The target was a tetratricopeptide repeat protein from Actinomyces.

Target sequence: NLLGTNHPLTLTTQDNLASAYQATGRLDEAIPLFEQTLADRTRTLGPNHPQTLLSSNNLAGAYWHAGRLDEAIPMFEQTLKDFENLLGTNHPLTLTTQDNLAIAYRTAGRLDEAIPLFEQTLEDFENLFGPNHTDTLTTQANLANAYRAAGRIEDAEKLFERPSGTEEDEQNGTKDDSDQETSH

Starting nanobody, numbered sequentially along the chain: QVQLQESGGGSVQAGGSLTLSCAASGYTSSGIPMGWFRQAPGKENEGVAAIDLLDGDTTYADSVKGRFTISRDNAKDTVYLRMNSLKPEDTAIYYCASLILPRLGDDNNVYWGQGTQVTVSS

The two are predicted to dock like this:
Amino acid sequence: NLLGTNHPLTLTTQDNLASAYQATGRLDEAIPLFEQTLADRTRTLGPNHPQTLLSSNNLAGAYWHAGRLDEAIPMFEQTLKDFENLLGTNHPLTLTTQDNLAIAYRTAGRLDEAIPLFEQTLEDFENLFGPNHTDTLTTQANLANAYRAAGRIEDAEKLFERPSGTEEDEQNGTKDDSDQETSH
Amino acid sequence: QVQLQESGGGSVQAGGSLTLSCAASGYTSSGIPMGWFRQAPGKENEGVAAIDLLDGDTTYADSVKGRFTISRDNAKDTVYLRMNSLKPEDTAIYYCASLILPRLGDDNNVYWGQGTQVTVSS
Repeated sequence: NLLGTNHPLTLTTQDNLASAYQATGRLDEAIPLFEQTLADRTRTLGPNHPQTLLSSNNLAGAYWHAGRLDEAIPMFEQTLKDFENLLGTNHPLTLTTQDNLAIAYRTAGRLDEAIPLFEQTLEDFENLFGPNHTDTLTTQANLANAYRAAGRIEDAEKLFERPSGTEEDEQNGTKDDSDQETSH
Repeated sequence: QVQLQESGGGSVQAGGSLTLSCAASGYTSSGIPMGWFRQAPGKENEGVAAIDLLDGDTTYADSVKGRFTISRDNAKDTVYLRMNSLKPEDTAIYYCASLILPRLGDDNNVYWGQGTQVTVSS
């Protein structure tokens, strides 16, 4: 059976089962499956393979969900470093891991570490995909929650501020008229 | 978000061929395996074939090896499953799936297509 326990497609199915257990709060069943998948991928694919790093992220997320932050945070830190080395600092997988680390820091109350990391991640997703992309909006919401946790309510609200566009300020906000003036 | 759209299913006589395609769009989680799963009536989901989008490695279920080929079109983010020498036991709903790197708080680390029916008559 080419789809035995260590086959990559079998390991993907095992992750689906573990995720279902996690979603229903059955962490004592989810975590061993994630641990097994990580160990098997490390052995068969190597510690730096993208599928192995995905497994590391999944297990760190399960530890986070279980409140085991002492295990989750170092694992996210190492996974982020490994994705940076493999794919670079601007790759979507690297940025997603970076956001997850910031979420873990926020959960641990380490807001001085979480907020700058969310801010950098938001800027990088904005540059990569633009301000309305799902990944950008997700990090924006995560940063807003970190600001609120830090008591920085106005900063959180500013993230969702939208230009009116209707009654553009005549002095400064009439863009085309300003451009016409500038182009003398 | 990754969105997966399958096409190419249908009915064919035993021994025939079909090619399924799965187009991925939206935010890409490059380097995550894409694959095909199938579910026959009354049976559990089973993996059929997978391709690693970073290095192109492929894997196949024993029941389809030598008959099915998974491939990708790098230019269009499309994964294909060419199915040759089809048998009645290949009859199933075929699902494209993409494993993504989940955000914390997200309940899903796999995106599934809606499925496409393949029916092989004897």

All structures and effects on binding described here were computed, not measured.

The first design changed the binder's leucine 54 to isoleucine in CDR2 and asparagine 109 to phenylalanine in CDR3. Leu54 had rested against target Pro50, and Asn109 had hydrogen-bonded to target Ser19. The target was predicted to find this variant a tighter partner, and it became the template. Ile54 retained the proline contact, while Phe109 lay against target Ser19, Phe34 and Asn58. The ring may have covered more helical surface, but neither substitution was tested alone.

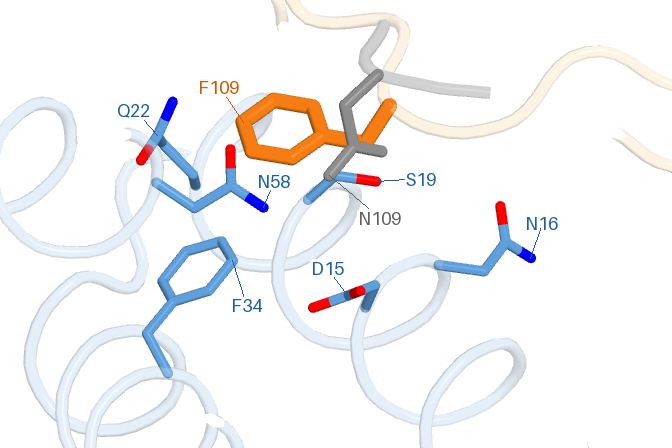
Asparagine 109 to phenylalanine near target Ser19, Phe34 and Asn58, with the old side chain gray, the new one orange and target residues blue. In every panel, a dashed line is a polar contact in that particular model; the text goes by what most predictions agree on, which may be fewer bonds.

The next design changed glycine 31 to leucine, at a CDR1 position with no persistent target contact. Modelled binding was stronger than the template's, and the substitution was kept. Leu31 made no lasting contact either. Elsewhere, binder Tyr27 reached target Thr134 and binder Ile54 reached target Leu93, while binder Asp52 lost a hydrogen bond to target His49. Replacing a flexible glycine may have helped indirectly by reshaping the loop.

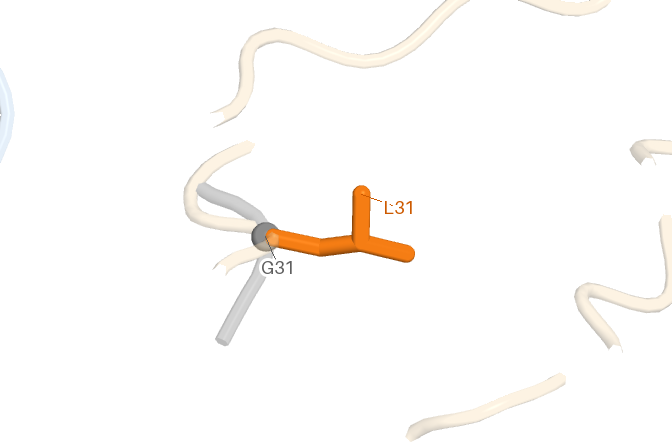
Glycine 31 to leucine, with no target residue near enough to be drawn.

Alanine 50 to valine in CDR2 was then combined with arginine 103 to asparagine in CDR3. Ala50 had grazed target Leu9. Arg103 had formed salt bridges with target Asp99 and Asp135, hydrogen-bonded to Thr139 and the Asp135 backbone, and lain against Thr96 and Thr138. With both substitutions in place, predicted binding was far weaker, and the template stood. No reliable binding arrangement emerged. Losing a long cation beside the aspartates was a plausible cause, although the valine could also have contributed.

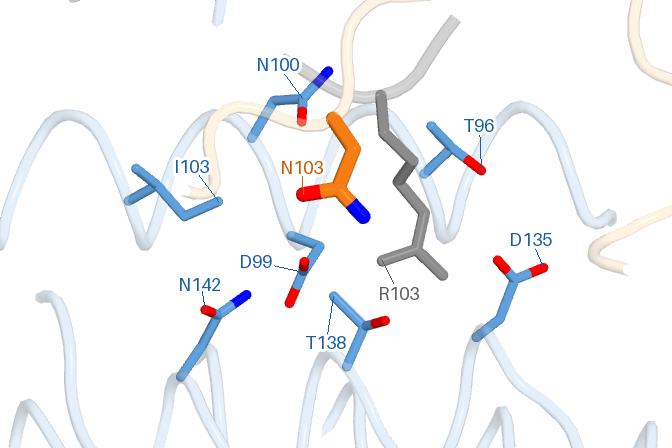
Arginine 103 to asparagine near target Thr96, Asp99, Asp135 and Thr138.

In CDR1, serine 29, which touched target Pro92, was changed to threonine. This left computed affinity about the same and was not adopted. Thr29 touched target Pro92 and Phe129 and hydrogen-bonded to Asp135, but the added contacts brought no evident advantage.

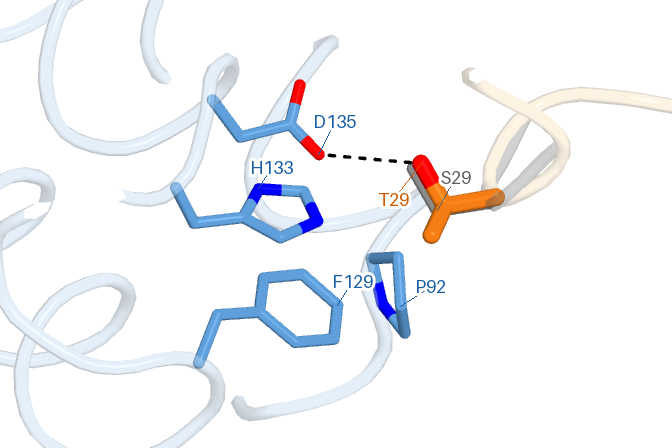
Serine 29 to threonine near target Pro92, Phe129 and Asp135.

Another CDR1 design changed tyrosine 27 to glutamine, removing a ring that lay against target His133 and Thr134. The modelled grip tightened, and this design became the template. Gln27 kept only the Thr134 contact, while binder Ile32 gained one with target Gln51. A flexible amide may have suited this polar patch better, though the contacts gave no clear explanation.

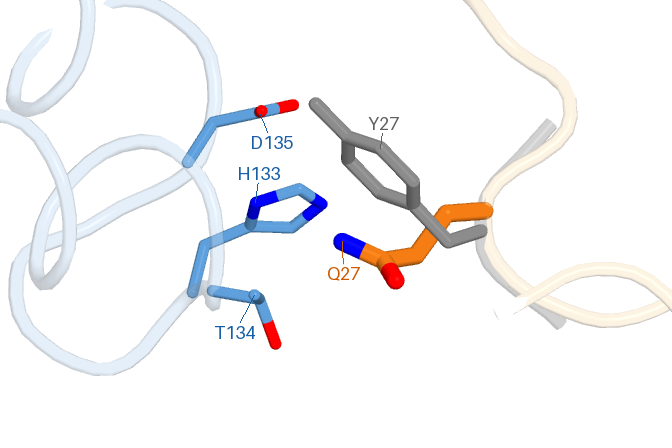
Tyrosine 27 to glutamine near target His133, Thr134 and Asp135.

The following design changed proline 33 to leucine, where CDR1 met target Gln51. The substitution was predicted to raise binding greatly and was carried forward. Leu33 only brushed target Pro8, Thr12 and Gln51. In CDR3, however, Pro102 gained contact with target Asn58 and Val110 with target Thr12, while binder Ile32, Phe37 and Val110 lost contact with target Pro50, Thr12 and Asp15, respectively. So large an effect from such light contact suggested a resettling of the loops.

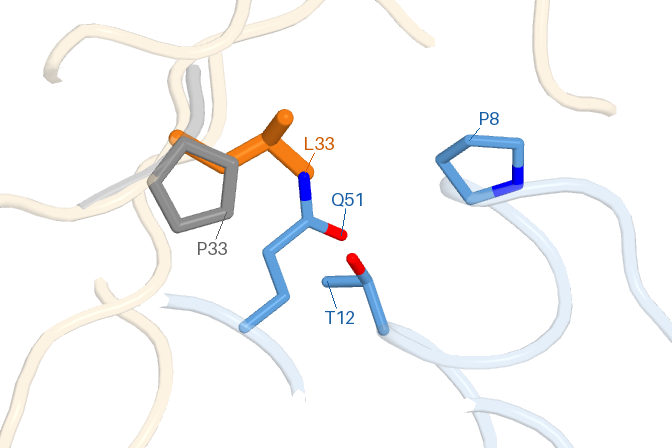
Proline 33 to leucine near target Pro8, Thr12 and Gln51.

In CDR3, valine 110 to serine replaced a side chain lying against target Thr12 and Asn16. The target was expected to find this variant a looser partner, so it was set aside. Ser110 hydrogen-bonded to Asn16 but lost Thr12. A hydroxyl must give up water to form such a bond, and the exchange probably did not repay the lost nonpolar contact.

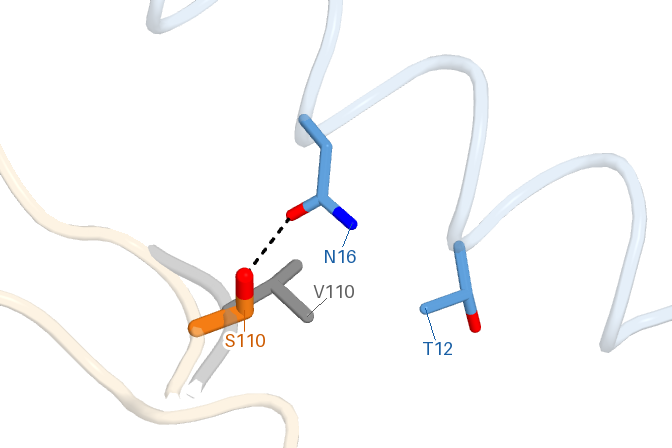
Valine 110 to serine near target Thr12 and Asn16.

A further CDR3 design paired leucine 99 to aspartate with phenylalanine 109 to aspartate. Leu99 had touched target Thr12, Asp15 and Leu54, and Phe109 had covered target Ser19, Phe34 and Asn58. The variant bound less strongly in the prediction and was dropped. The binder's Asp99 formed a salt bridge with target Arg41 and a hydrogen bond to Thr12. Its Asp109 hydrogen-bonded to target Ser19 and Asn58, but lost Phe34 and lay near the like charge of Asp15. Repulsion and reduced hydrophobic coverage may have outweighed the new bonds, though the cost could not be assigned to either position.

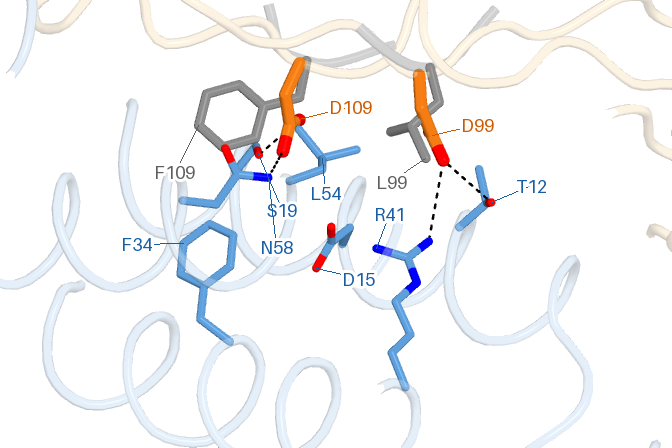
Leucine 99 to aspartate and phenylalanine 109 to aspartate near target Thr12, Asp15, Ser19, Phe34, Arg41 and Asn58.

In CDR2, aspartate 52, a hydrogen-bond partner of target Gln51, was changed to leucine. With leucine in place, computed binding was weaker, and the template was retained. Leu52 leaned against target His49 and Pro50, but the bond to Gln51 was gone, as was that between binder Asp55 and target His49. Nonpolar contact apparently could not replace these polar links.

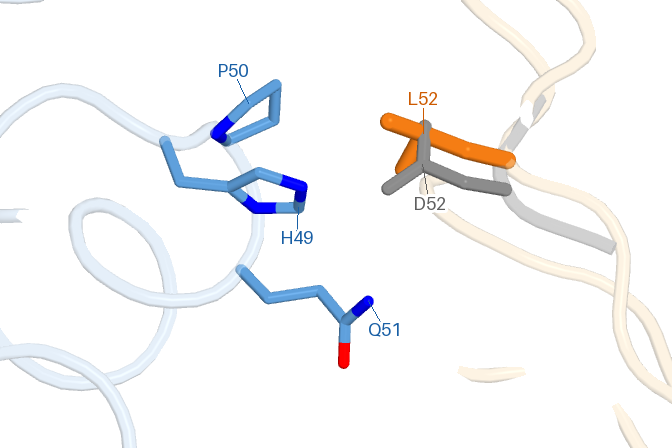
Aspartate 52 to leucine near target His49, Pro50 and Gln51.

Leucine 101 to isoleucine altered a CDR3 residue nestled among target Leu54, Asn57, Phe83, Leu93 and Thr96. It decreased predicted affinity and was not kept. Ile101 lost Asn57 and Thr96, and neighboring Pro102 lost its backbone hydrogen bond to target Asn57, although binder Asp107 gained bonds to target Gln22 and His65. Branching closer to the backbone probably made the isomer a poorer fit.

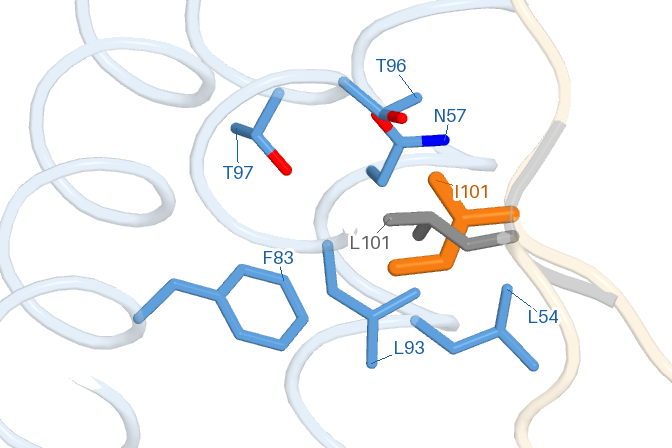
Leucine 101 to isoleucine near target Leu54, Asn57, Phe83, Leu93 and Thr96.

Leucine 33 to glycine removed the CDR1 side chain that skimmed target Pro8, Thr12 and Gln51. The computed grip loosened, and leucine stayed. Gly33 had no lasting target contact, and binder Ile32 lost target Gln51. Both the missing bulk and a freer backbone could have unsettled the loop.

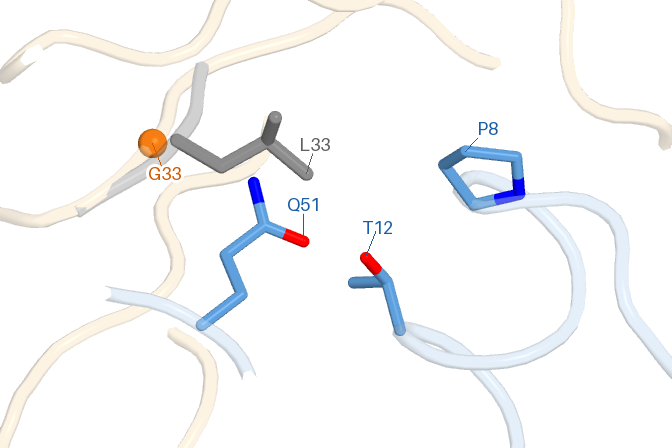
Leucine 33 to glycine near target Pro8, Thr12 and Gln51.

Arginine 103 to lysine altered the CDR3 residue that bridged target Asp99 and Asp135 and bonded to Thr139. This was predicted to leave binding essentially intact, and the template kept its arginine. Lys103 retained just the Asp135 salt bridge and contact with target Thr138. A long, positively charged side chain thus seemed sufficient without arginine's full network.

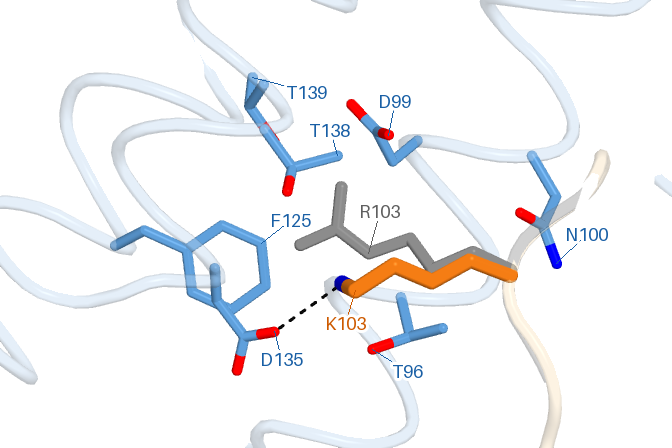
Arginine 103 to lysine near target Asp99, Asp135, Thr138 and Thr139.

Leucine 101 to proline again replaced the CDR3 side chain held among target Leu54, Asn57, Phe83, Leu93 and Thr96. The target was predicted to find this a much looser partner, and the design was discarded. The binder shifted on the target, leaving Pro101 against Pro92, Leu93 and Thr96 and away from Leu54, Asn57 and Phe83. Proline's short ring and constrained backbone probably prevented it from filling the pocket.

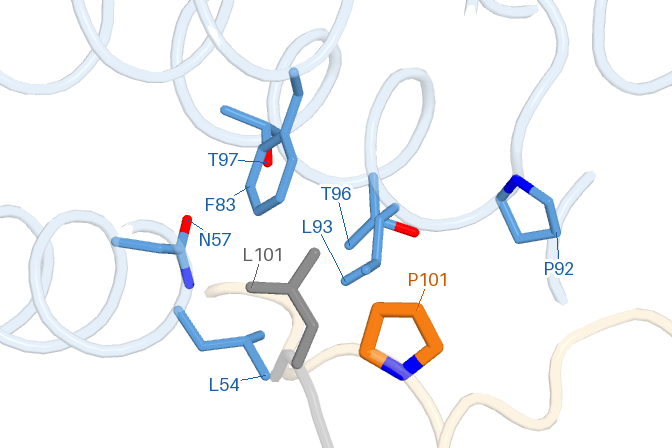
Leucine 101 to proline near target Leu54, Phe83, Pro92, Leu93 and Thr96.

In CDR2, aspartate 55 to tyrosine replaced a residue hydrogen-bonded to target His49. Modelled binding was about as strong as the template's, and the substitution was not taken up. Tyr55 lay against target His49 and Pro50, and binder Asp107 gained a hydrogen bond to target Gln22. These contacts may have offset the lost bond.

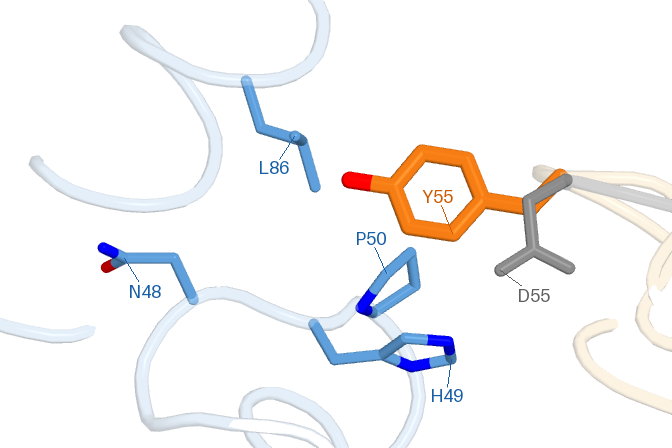
Aspartate 55 to tyrosine near target His49 and Pro50.

Leucine 33 to alanine shortened the CDR1 side chain lying lightly on target Pro8, Thr12 and Gln51. With alanine in place, predicted binding was weaker, so leucine remained. Ala33 merely grazed Gln51, and binder Leu99 lost target Thr12. Since proline, glycine and alanine all fell short of leucine, side-chain reach seemed to matter more than backbone flexibility.

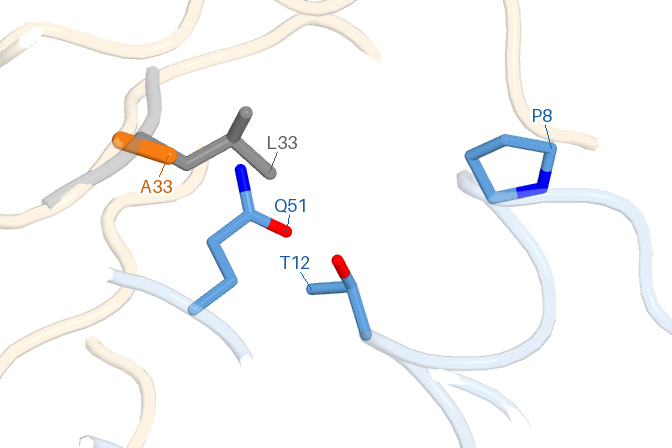
Leucine 33 to alanine near target Pro8, Thr12 and Gln51.

Valine 110 to asparagine placed an amide where CDR3 met target Thr12 and Asn16. It decreased computed affinity and was not retained. Like serine, Asn110 hydrogen-bonded to Asn16 and lost Thr12, which reinforced the inference that nonpolar contact was worth more here.

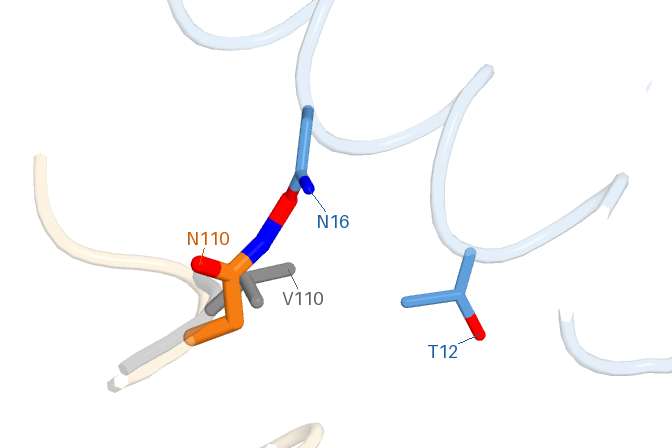
Valine 110 to asparagine near target Thr12 and Asn16.

The best design overall carried tyrosine 27 to glutamine, glycine 31 to leucine, proline 33 to leucine, leucine 54 to isoleucine and asparagine 109 to phenylalanine. It was predicted to bind far more strongly than the starting nanobody, with a confidently modelled interface.

Final sequence: QVQLQESGGGSVQAGGSLTLSCAASGQTSSLILMGWFRQAPGKENEGVAAIDLIDGDTTYADSVKGRFTISRDNAKDTVYLRMNSLKPEDTAIYYCASLILPRLGDDNFVYWGQGTQVTVSS

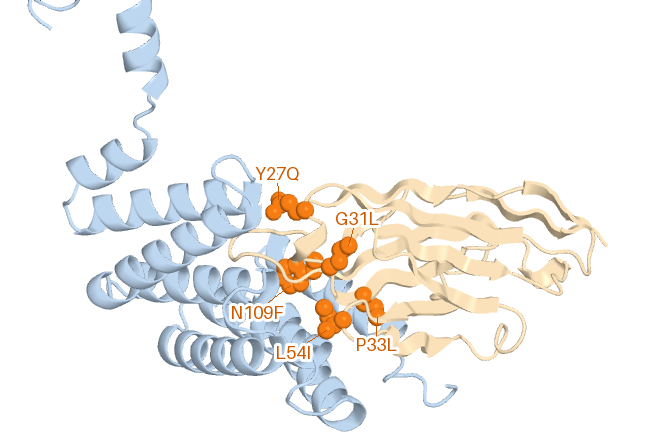
The final complex, with the target pale blue, the binder pale orange and the side chains that differ from the start as orange spheres.

The predictions favored a binder whose CDR3 fitted closely against the target's helices. They called for leucine at 101, in the pocket around target Leu54, Phe83 and Leu93, and nonpolar valine at 110, against target Thr12 and Asn16. Either arginine or lysine served at 103, beside target Asp135. Hydrophobic Leu99 and Phe109 were also favored, on evidence from paired substitutions only. Binder Pro102 and Leu104, never varied, made backbone hydrogen bonds to target Asn100, with Leu104 also lying against target Trp64 and Phe76.

In the other loops, the predictions favored leucine at 33 most strongly, along with leucine at 31, glutamine at 27 and an aspartate at 52 to bond with target Gln51. Positions 29 and 55 tolerated the alternatives tried. They disfavored isoleucine or proline at 101, small residues at 33, polar residues at 110, leucine at 52, aspartates at 99 and 109 together, and valine at 50 combined with asparagine at 103. At this target, new hydrogen bonds did not make up for lost hydrophobic fit in the modelled CDR3 interface.